The target was a TlpA family protein disulfide reductase from Thiotrichales.

Target sequence: MLVKLFSLAKTLFLSIITATVLSTAANAFTDFDSKQTTIEDEIGNGKWTIVEVWASDCGACRAHMPDMVKFDGKLDNVRVLGIALDGQPGKAAAQDMIDEYKMPFKNILSNPIEMNAWMELNAEEGLIGTPTFMIFNPEGKLTALQPGILPTTSLVKYIEANS

Starting nanobody, numbered sequentially along the chain: QVQLVETGGGLVQPGGSLRLSCTASGFTFSRYFMTWYRQAPGKQRELVAVIGQSGILTNYTDSVRGRFTISRDNTKNMVYLQMNSLKPEDTAVYYCNVLSGTSWGQGTQVTVSS

Structure prediction before any mutation:
Amino acid sequence: MLVKLFSLAKTLFLSIITATVLSTAANAFTDFDSKQTTIEDEIGNGKWTIVEVWASDCGACRAHMPDMVKFDGKLDNVRVLGIALDGQPGKAAAQDMIDEYKMPFKNILSNPIEMNAWMELNAEEGLIGTPTFMIFNPEGKLTALQPGILPTTSLVKYIEANS
Amino acid sequence: QVQLVETGGGLVQPGGSLRLSCTASGFTFSRYFMTWYRQAPGKQRELVAVIGQSGILTNYTDSVRGRFTISRDNTKNMVYLQMNSLKPEDTAVYYCNVLSGTSWGQGTQVTVSS
């Protein structure tokens, strides 16, 4: 009875490194009633979505906000979405700014770390600062990203040129 | 050309403190959120803290929250990291940058060991 020793097992080790990041991202984006939400739920709904990323300590955001308040609702096929980067510690200051400017549009509360992570993944660009504008078409595709103030007349022209 | 120069690292015992400094040039510093990153040996670089343009808005990863404080001085183009209650797991090379920046300084080594 001959026992053949096989000295070579061809083993293809596919090292699948599944980087399962157990994210606490459940708190990354909330509405101002403390309910979890996502940016994805607010885009791709048949309208252009103009996202303004802002913070309550942002002077340029404050200076431009009256124009965004007037802009919201001007075009039937366009809506505005605010994202406040104040985080949970700054939620009250963000709410105070929403109330001060009588913002007529929905706002999401986030923070700079989570907003940057979302942008790197979904926009392939990082967050520079505030304000930052992201323009999503009616299908929910990002079509423009603008760090800094974006004049509302430029927004109208951009949407008209791409509709 | 973006330049970032980190200083203030060193060897410290657990429970100790260090203050890191970063001098930035080659961009309009006051228009950018600034960050501290760290990289431990054999690990990917990770974001630690971020500060908004005015210096009021700050955010931290959970592992450093309550122990580290980020600050900035826009008149000097500097960002700082005050590191208190240091732990061995804080041992890394620390880098400042903008969020998602691609230009890196040499960093400053922080070693927390008894």

All structures and effects on binding described here were computed, and none was tested by experiment.

The first mutant combined F to Q at position 33, in CDR1, with Q to S at position 53 and L to M at position 57, in CDR2. Predicted affinity fell sharply. In the parent, F33 had rested against target L85, P112, L127 and G129, Q53 had hydrogen-bonded to target T130, and L57 had shared the L85 and P112 surface. The mutant could not be placed reliably on the target. Losing an aromatic ring from a nonpolar patch was a plausible cause, although no edit was isolated.

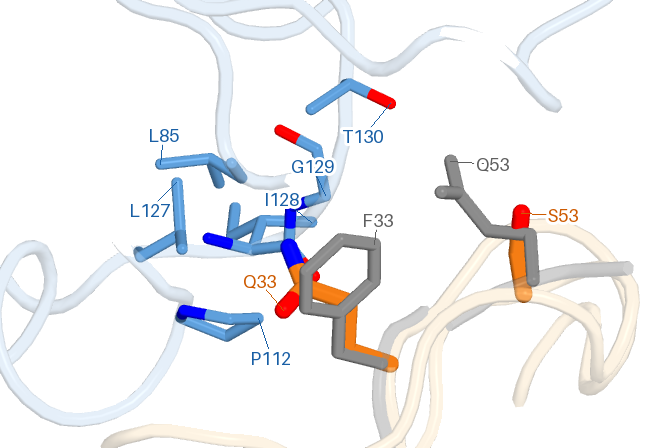
F to Q at position 33 and Q to S at position 53, laid onto the parent's pose, with old side chains gray, new ones orange and target residues, including L85, P112, L127 and T130, blue. These views use one predicted model apiece and draw its polar contacts as dashes; only those that persist from model to model count as bonds in the text.

Y to W at position 32, in CDR1, decreased predicted affinity. Both tyrosine and tryptophan lay against target I128, so the larger ring found no new partner, and the contacts did not explain the decline.

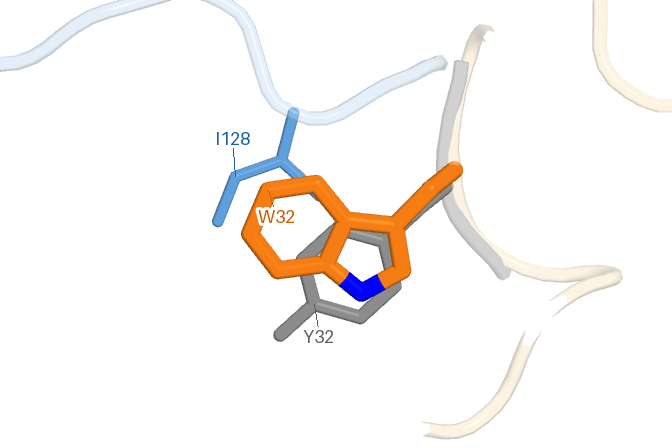
Y to W at position 32, beside target I128.

Y to F at position 32 was next joined by two CDR2 edits, V to M at position 50 and S to T at position 54. By the model, this mutant was far less likely to bind. The parent's V50 had sat against target P112 and I113, and its S54 had hydrogen-bonded to target D57. The longer methionine may have crowded its site, but no dependable complex emerged to show this.

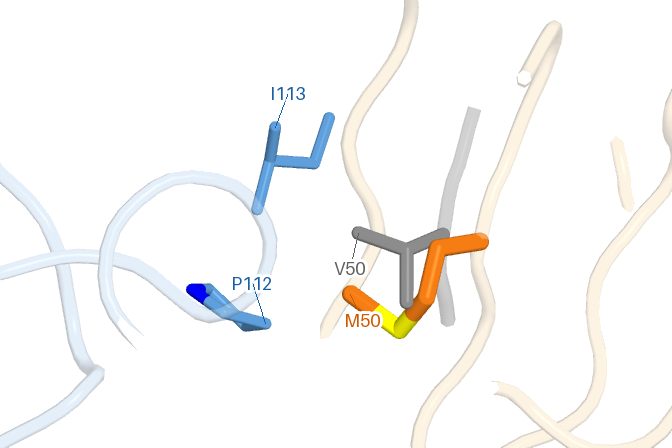
V to M at position 50, with target P112 and I113.

Another mutant carried Q to K at position 53 and I to D at position 56, in CDR2, and S to G at position 100, in CDR3. Together they were expected to hurt badly, and the binding geometry was uncertain. Aspartate put a negative charge where isoleucine had touched target D57, which suggested repulsion. Glycine removed the hydroxyl of a serine bonded to target N116 and E120, and lysine replaced the partner of target T130.

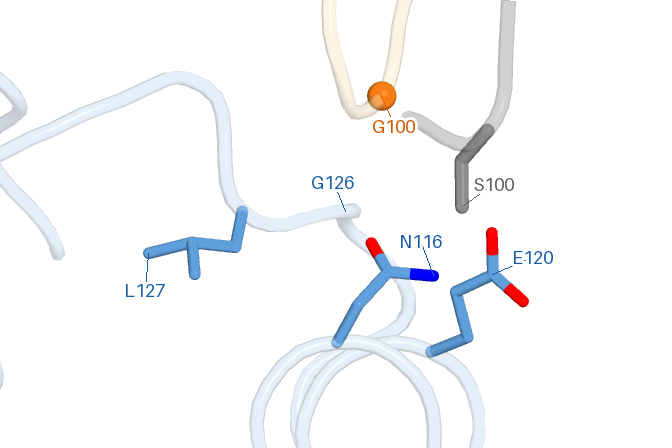
S to G at position 100, near target N116, E120, G126 and L127.

With Y to K at position 32, S to V at position 54 and L to F at position 57, predicted affinity dropped steeply. No convincing arrangement of the complex was found. Valine had no hydroxyl to offer target D57, and phenylalanine may have fitted poorly into leucine's place beside target L85 and P112. Neither effect could be separated from the loss of the ring against target I128.

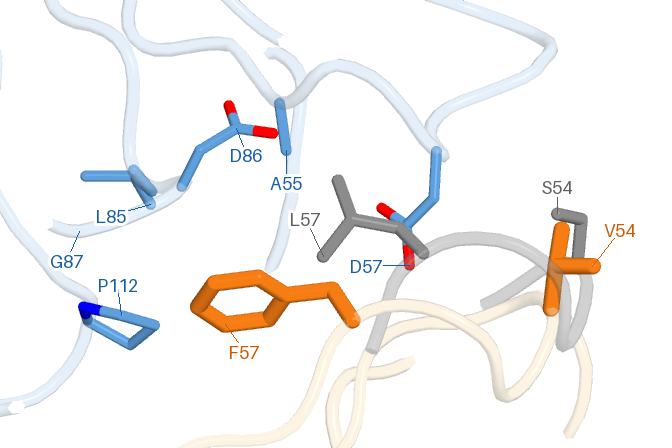
L to F at position 57 and S to V at position 54, near target D57, L85, D86 and P112.

L to H at position 57, made alone, left the nanobody much less likely to bind, by the model. Leucine had covered target L85 and P112, whereas the histidine mutant had no well-defined placement. A flat, polar ring was apparently a poor substitute for an aliphatic chain on this surface.

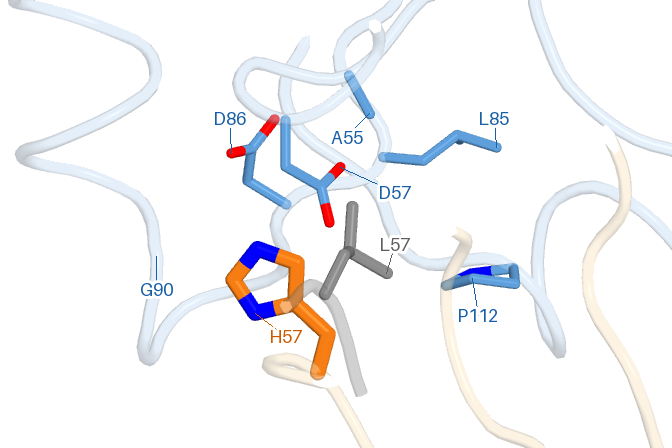
L to H at position 57, among target D57, L85, D86 and P112.

R to S at position 31, in CDR1, increased predicted affinity. Arginine and serine both only grazed target I128 and G129, so the contacts offered no reason for the gain from removing this long, charged side chain. The mutant became the parent, and S31 was carried forward.

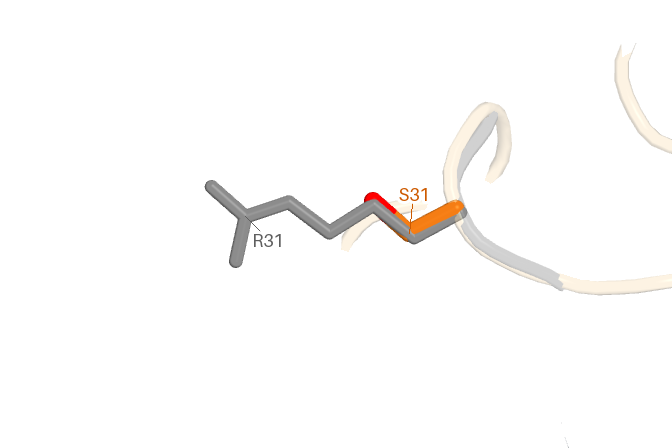
R to S at position 31, with no target residue near enough to be drawn.

On this parent came Y to R at position 32, S to L at position 54 and, further along CDR2, N to Y at position 59. Predicted affinity decreased greatly. N59 had fitted against target N111, P112 and I113, where tyrosine may have been too bulky, and a leucine side chain could not reproduce serine's hydrogen bond to target D57. The mutant's own contacts could not be assigned with confidence.

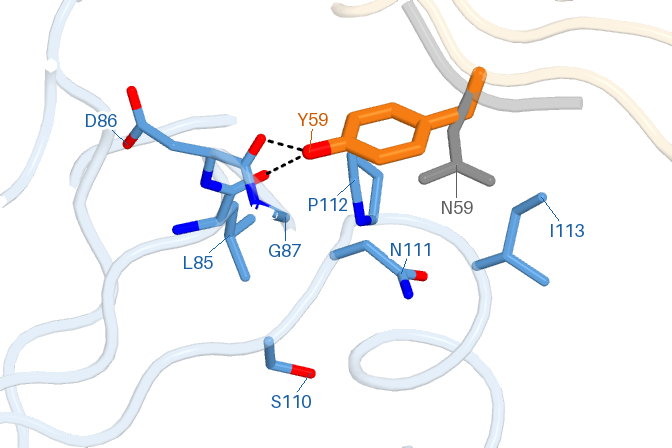
N to Y at position 59, near target N111, P112 and I113.

After L to K at position 57, the modelled interface deteriorated severely. Lysine lay against target D57 and formed a salt bridge with target D86. In exchange, it gave up leucine's packing against L85 and P112, along with the hydrogen bond from the binder's backbone to D57. The new charge pair seemed not to repay these losses, as is common when a salt bridge must compete with water.

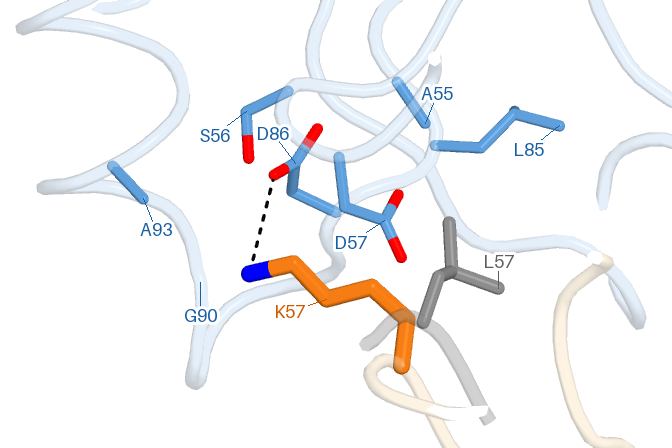
L to K at position 57, with target D57, L85 and D86.

S to F at position 54 and N to H at position 59 were combined with L to N at position 99, in CDR3. Predicted affinity fell far below the parent's. F54 touched target D57 and C58 but lost serine's hydrogen bond, while H59 kept asparagine's neighbors. Like leucine, N99 met target N116 and L127, and it added contact with G126 and a hydrogen bond to the L127 backbone. Elsewhere, binder L57 reached target D86, and binder S100 traded its bond to target N116 for one to the G126 backbone. The added contacts apparently counted for less than the bonds and nonpolar surface they replaced.

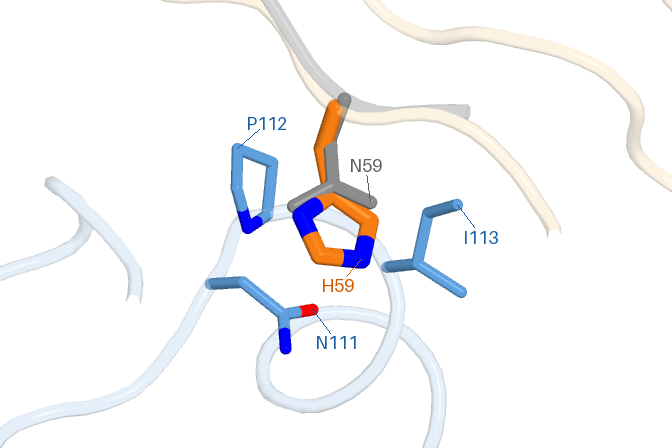
N to H at position 59, beside target N111, P112 and I113.

Y to K at position 32, L to W at position 99 and S to L at position 100 were together expected to hurt greatly. In the parent, L99 had nestled against target N116 and L127, and S100 had bonded to target N116 and E120. Enlarging both CDR3 residues while removing the hydroxyl may have spoiled that fit, though the modelled complex was too uncertain to tell.

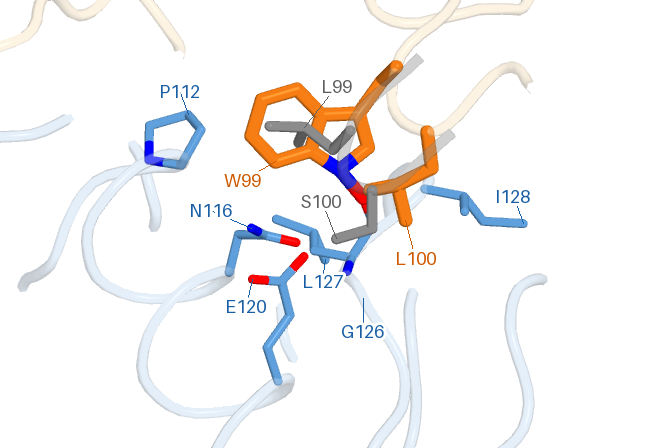
S to L at position 100 and L to W at position 99, near target N116, E120 and L127.

S to G at position 100, now on its own, brought a large decrease in predicted affinity. The hydrogen bonds to target N116 and E120 disappeared, and glycine made only glancing contact with N116 and L127. This suggested that the serine hydroxyl anchored CDR3 to the polar side of the target helix, although greater loop flexibility could also have contributed.

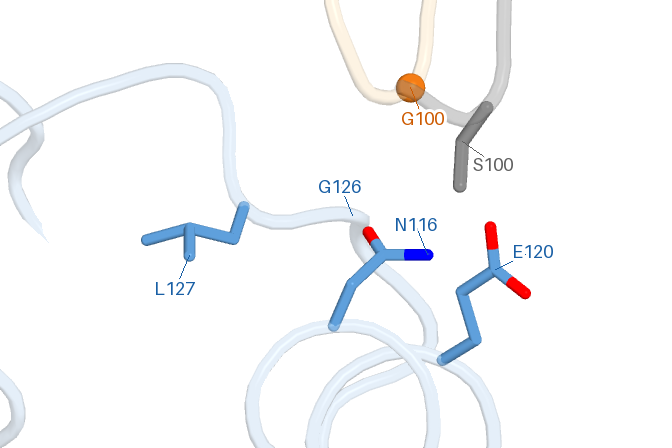
S to G at position 100, with target N116, E120, G126 and L127.

The next mutant had three CDR2 edits: S to N at position 54, I to H at position 56 and N to S at position 59. Predicted affinity rose. N54 lay against target D57 and hydrogen-bonded to its backbone, H56 kept isoleucine's contact with that aspartate, and S59 stayed against target P112 and I113 while letting go of N111. A more polar setting may have suited D57, but no single edit could be credited. All three passed into the new parent.

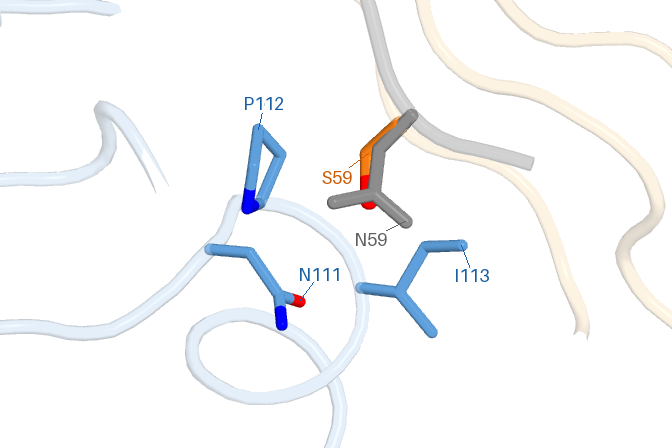
N to S at position 59, beside target N111, P112 and I113.

L to G at position 57 made the modelled interface deteriorate markedly. The parent's leucine had contacted target L85, D86 and P112, with its backbone bonded to target D57. Glycine merely brushed D57 and P112, and binder S59 also lost contact with P112. The leucine thus appeared both to fill this site and to help seat its neighbor.

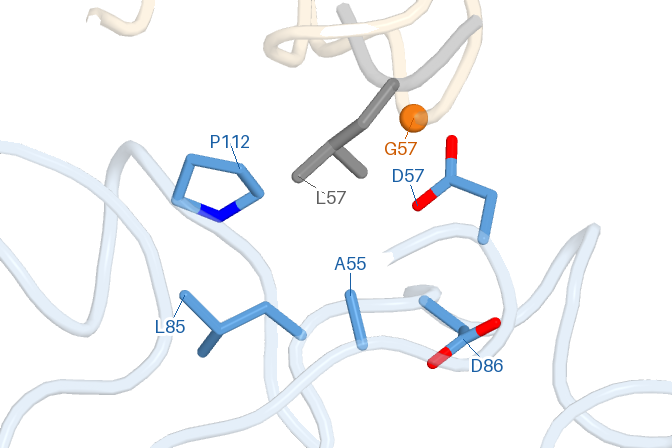
L to G at position 57, among target D57, L85, D86 and P112.

L to V at position 57, S to V at position 59 and L to M at position 99 gave a mutant far less likely to bind, by the model. Most contacts survived. V59 stayed on target P112 and I113, M99 additionally reached target P112, F33 gained target T130, and the H56 backbone bonded to target D57. The shorter V57 kept its backbone bond and touched target D57, D86 and P112, but no longer reached L85. That loss echoed the lysine and glycine mutants, though the other edits may have shared the blame.

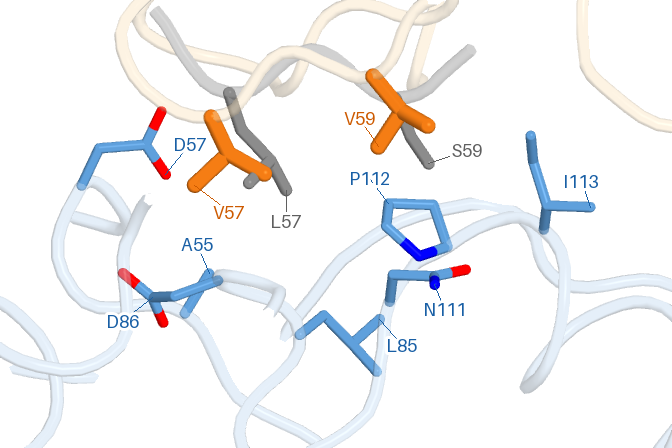
L to V at position 57 and S to V at position 59, near target D57, L85, P112 and I113.

The best design overall carried R to S at position 31, S to N at position 54, I to H at position 56 and N to S at position 59. Its interface was modelled with confidence, and its predicted affinity was far above that of the starting nanobody.

Final sequence: QVQLVETGGGLVQPGGSLRLSCTASGFTFSSYFMTWYRQAPGKQRELVAVIGQNGHLTSYTDSVRGRFTISRDNTKNMVYLQMNSLKPEDTAVYYCNVLSGTSWGQGTQVTVSS

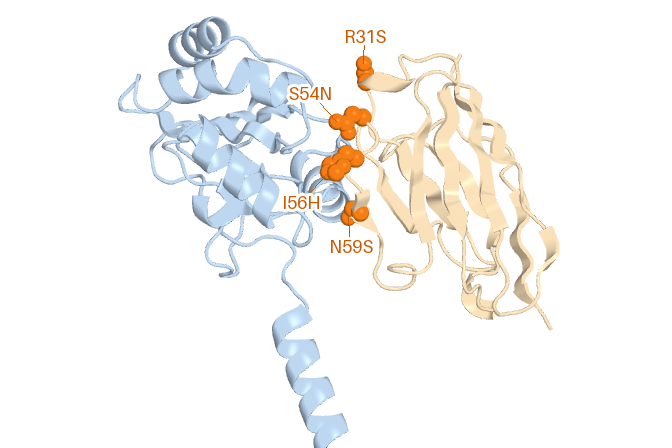
The whole final complex, with the target pale blue, the binder pale orange and the side chains that differ from the start as orange spheres.

The predictions favored a binder with a closely fitted nonpolar center and polar partners around it. The clearest needs, each shown by single edits, were leucine at position 57, against target L85 and P112, and serine at position 100, bonded to target N116 and E120. Tyrosine was preferred to tryptophan at position 32, beside target I128. The rest of the center came from binder F33, whose backbone also paired with that of target I128, from framework L47 and CDR2 V50 against target I113, and from L99 against target L127. Binder Q53 supplied hydrogen bonds to target T130. These five residues were retained, but none was tested alone.

At the margins, the predictions favored serine over arginine at position 31 and, as a set, polar N54 and H56 beside target D57 with a small serine at position 59. They disfavored histidine, lysine or glycine at position 57 and loss of the hydroxyl at position 100. Nonpolar residues at position 54 and rings at position 59 also fared poorly, though these were tried only alongside other edits. Extra contacts, even a salt bridge, did not raise predicted affinity in any mutant that gave up the packing of L57 against target L85 or the bond from S100 to target N116.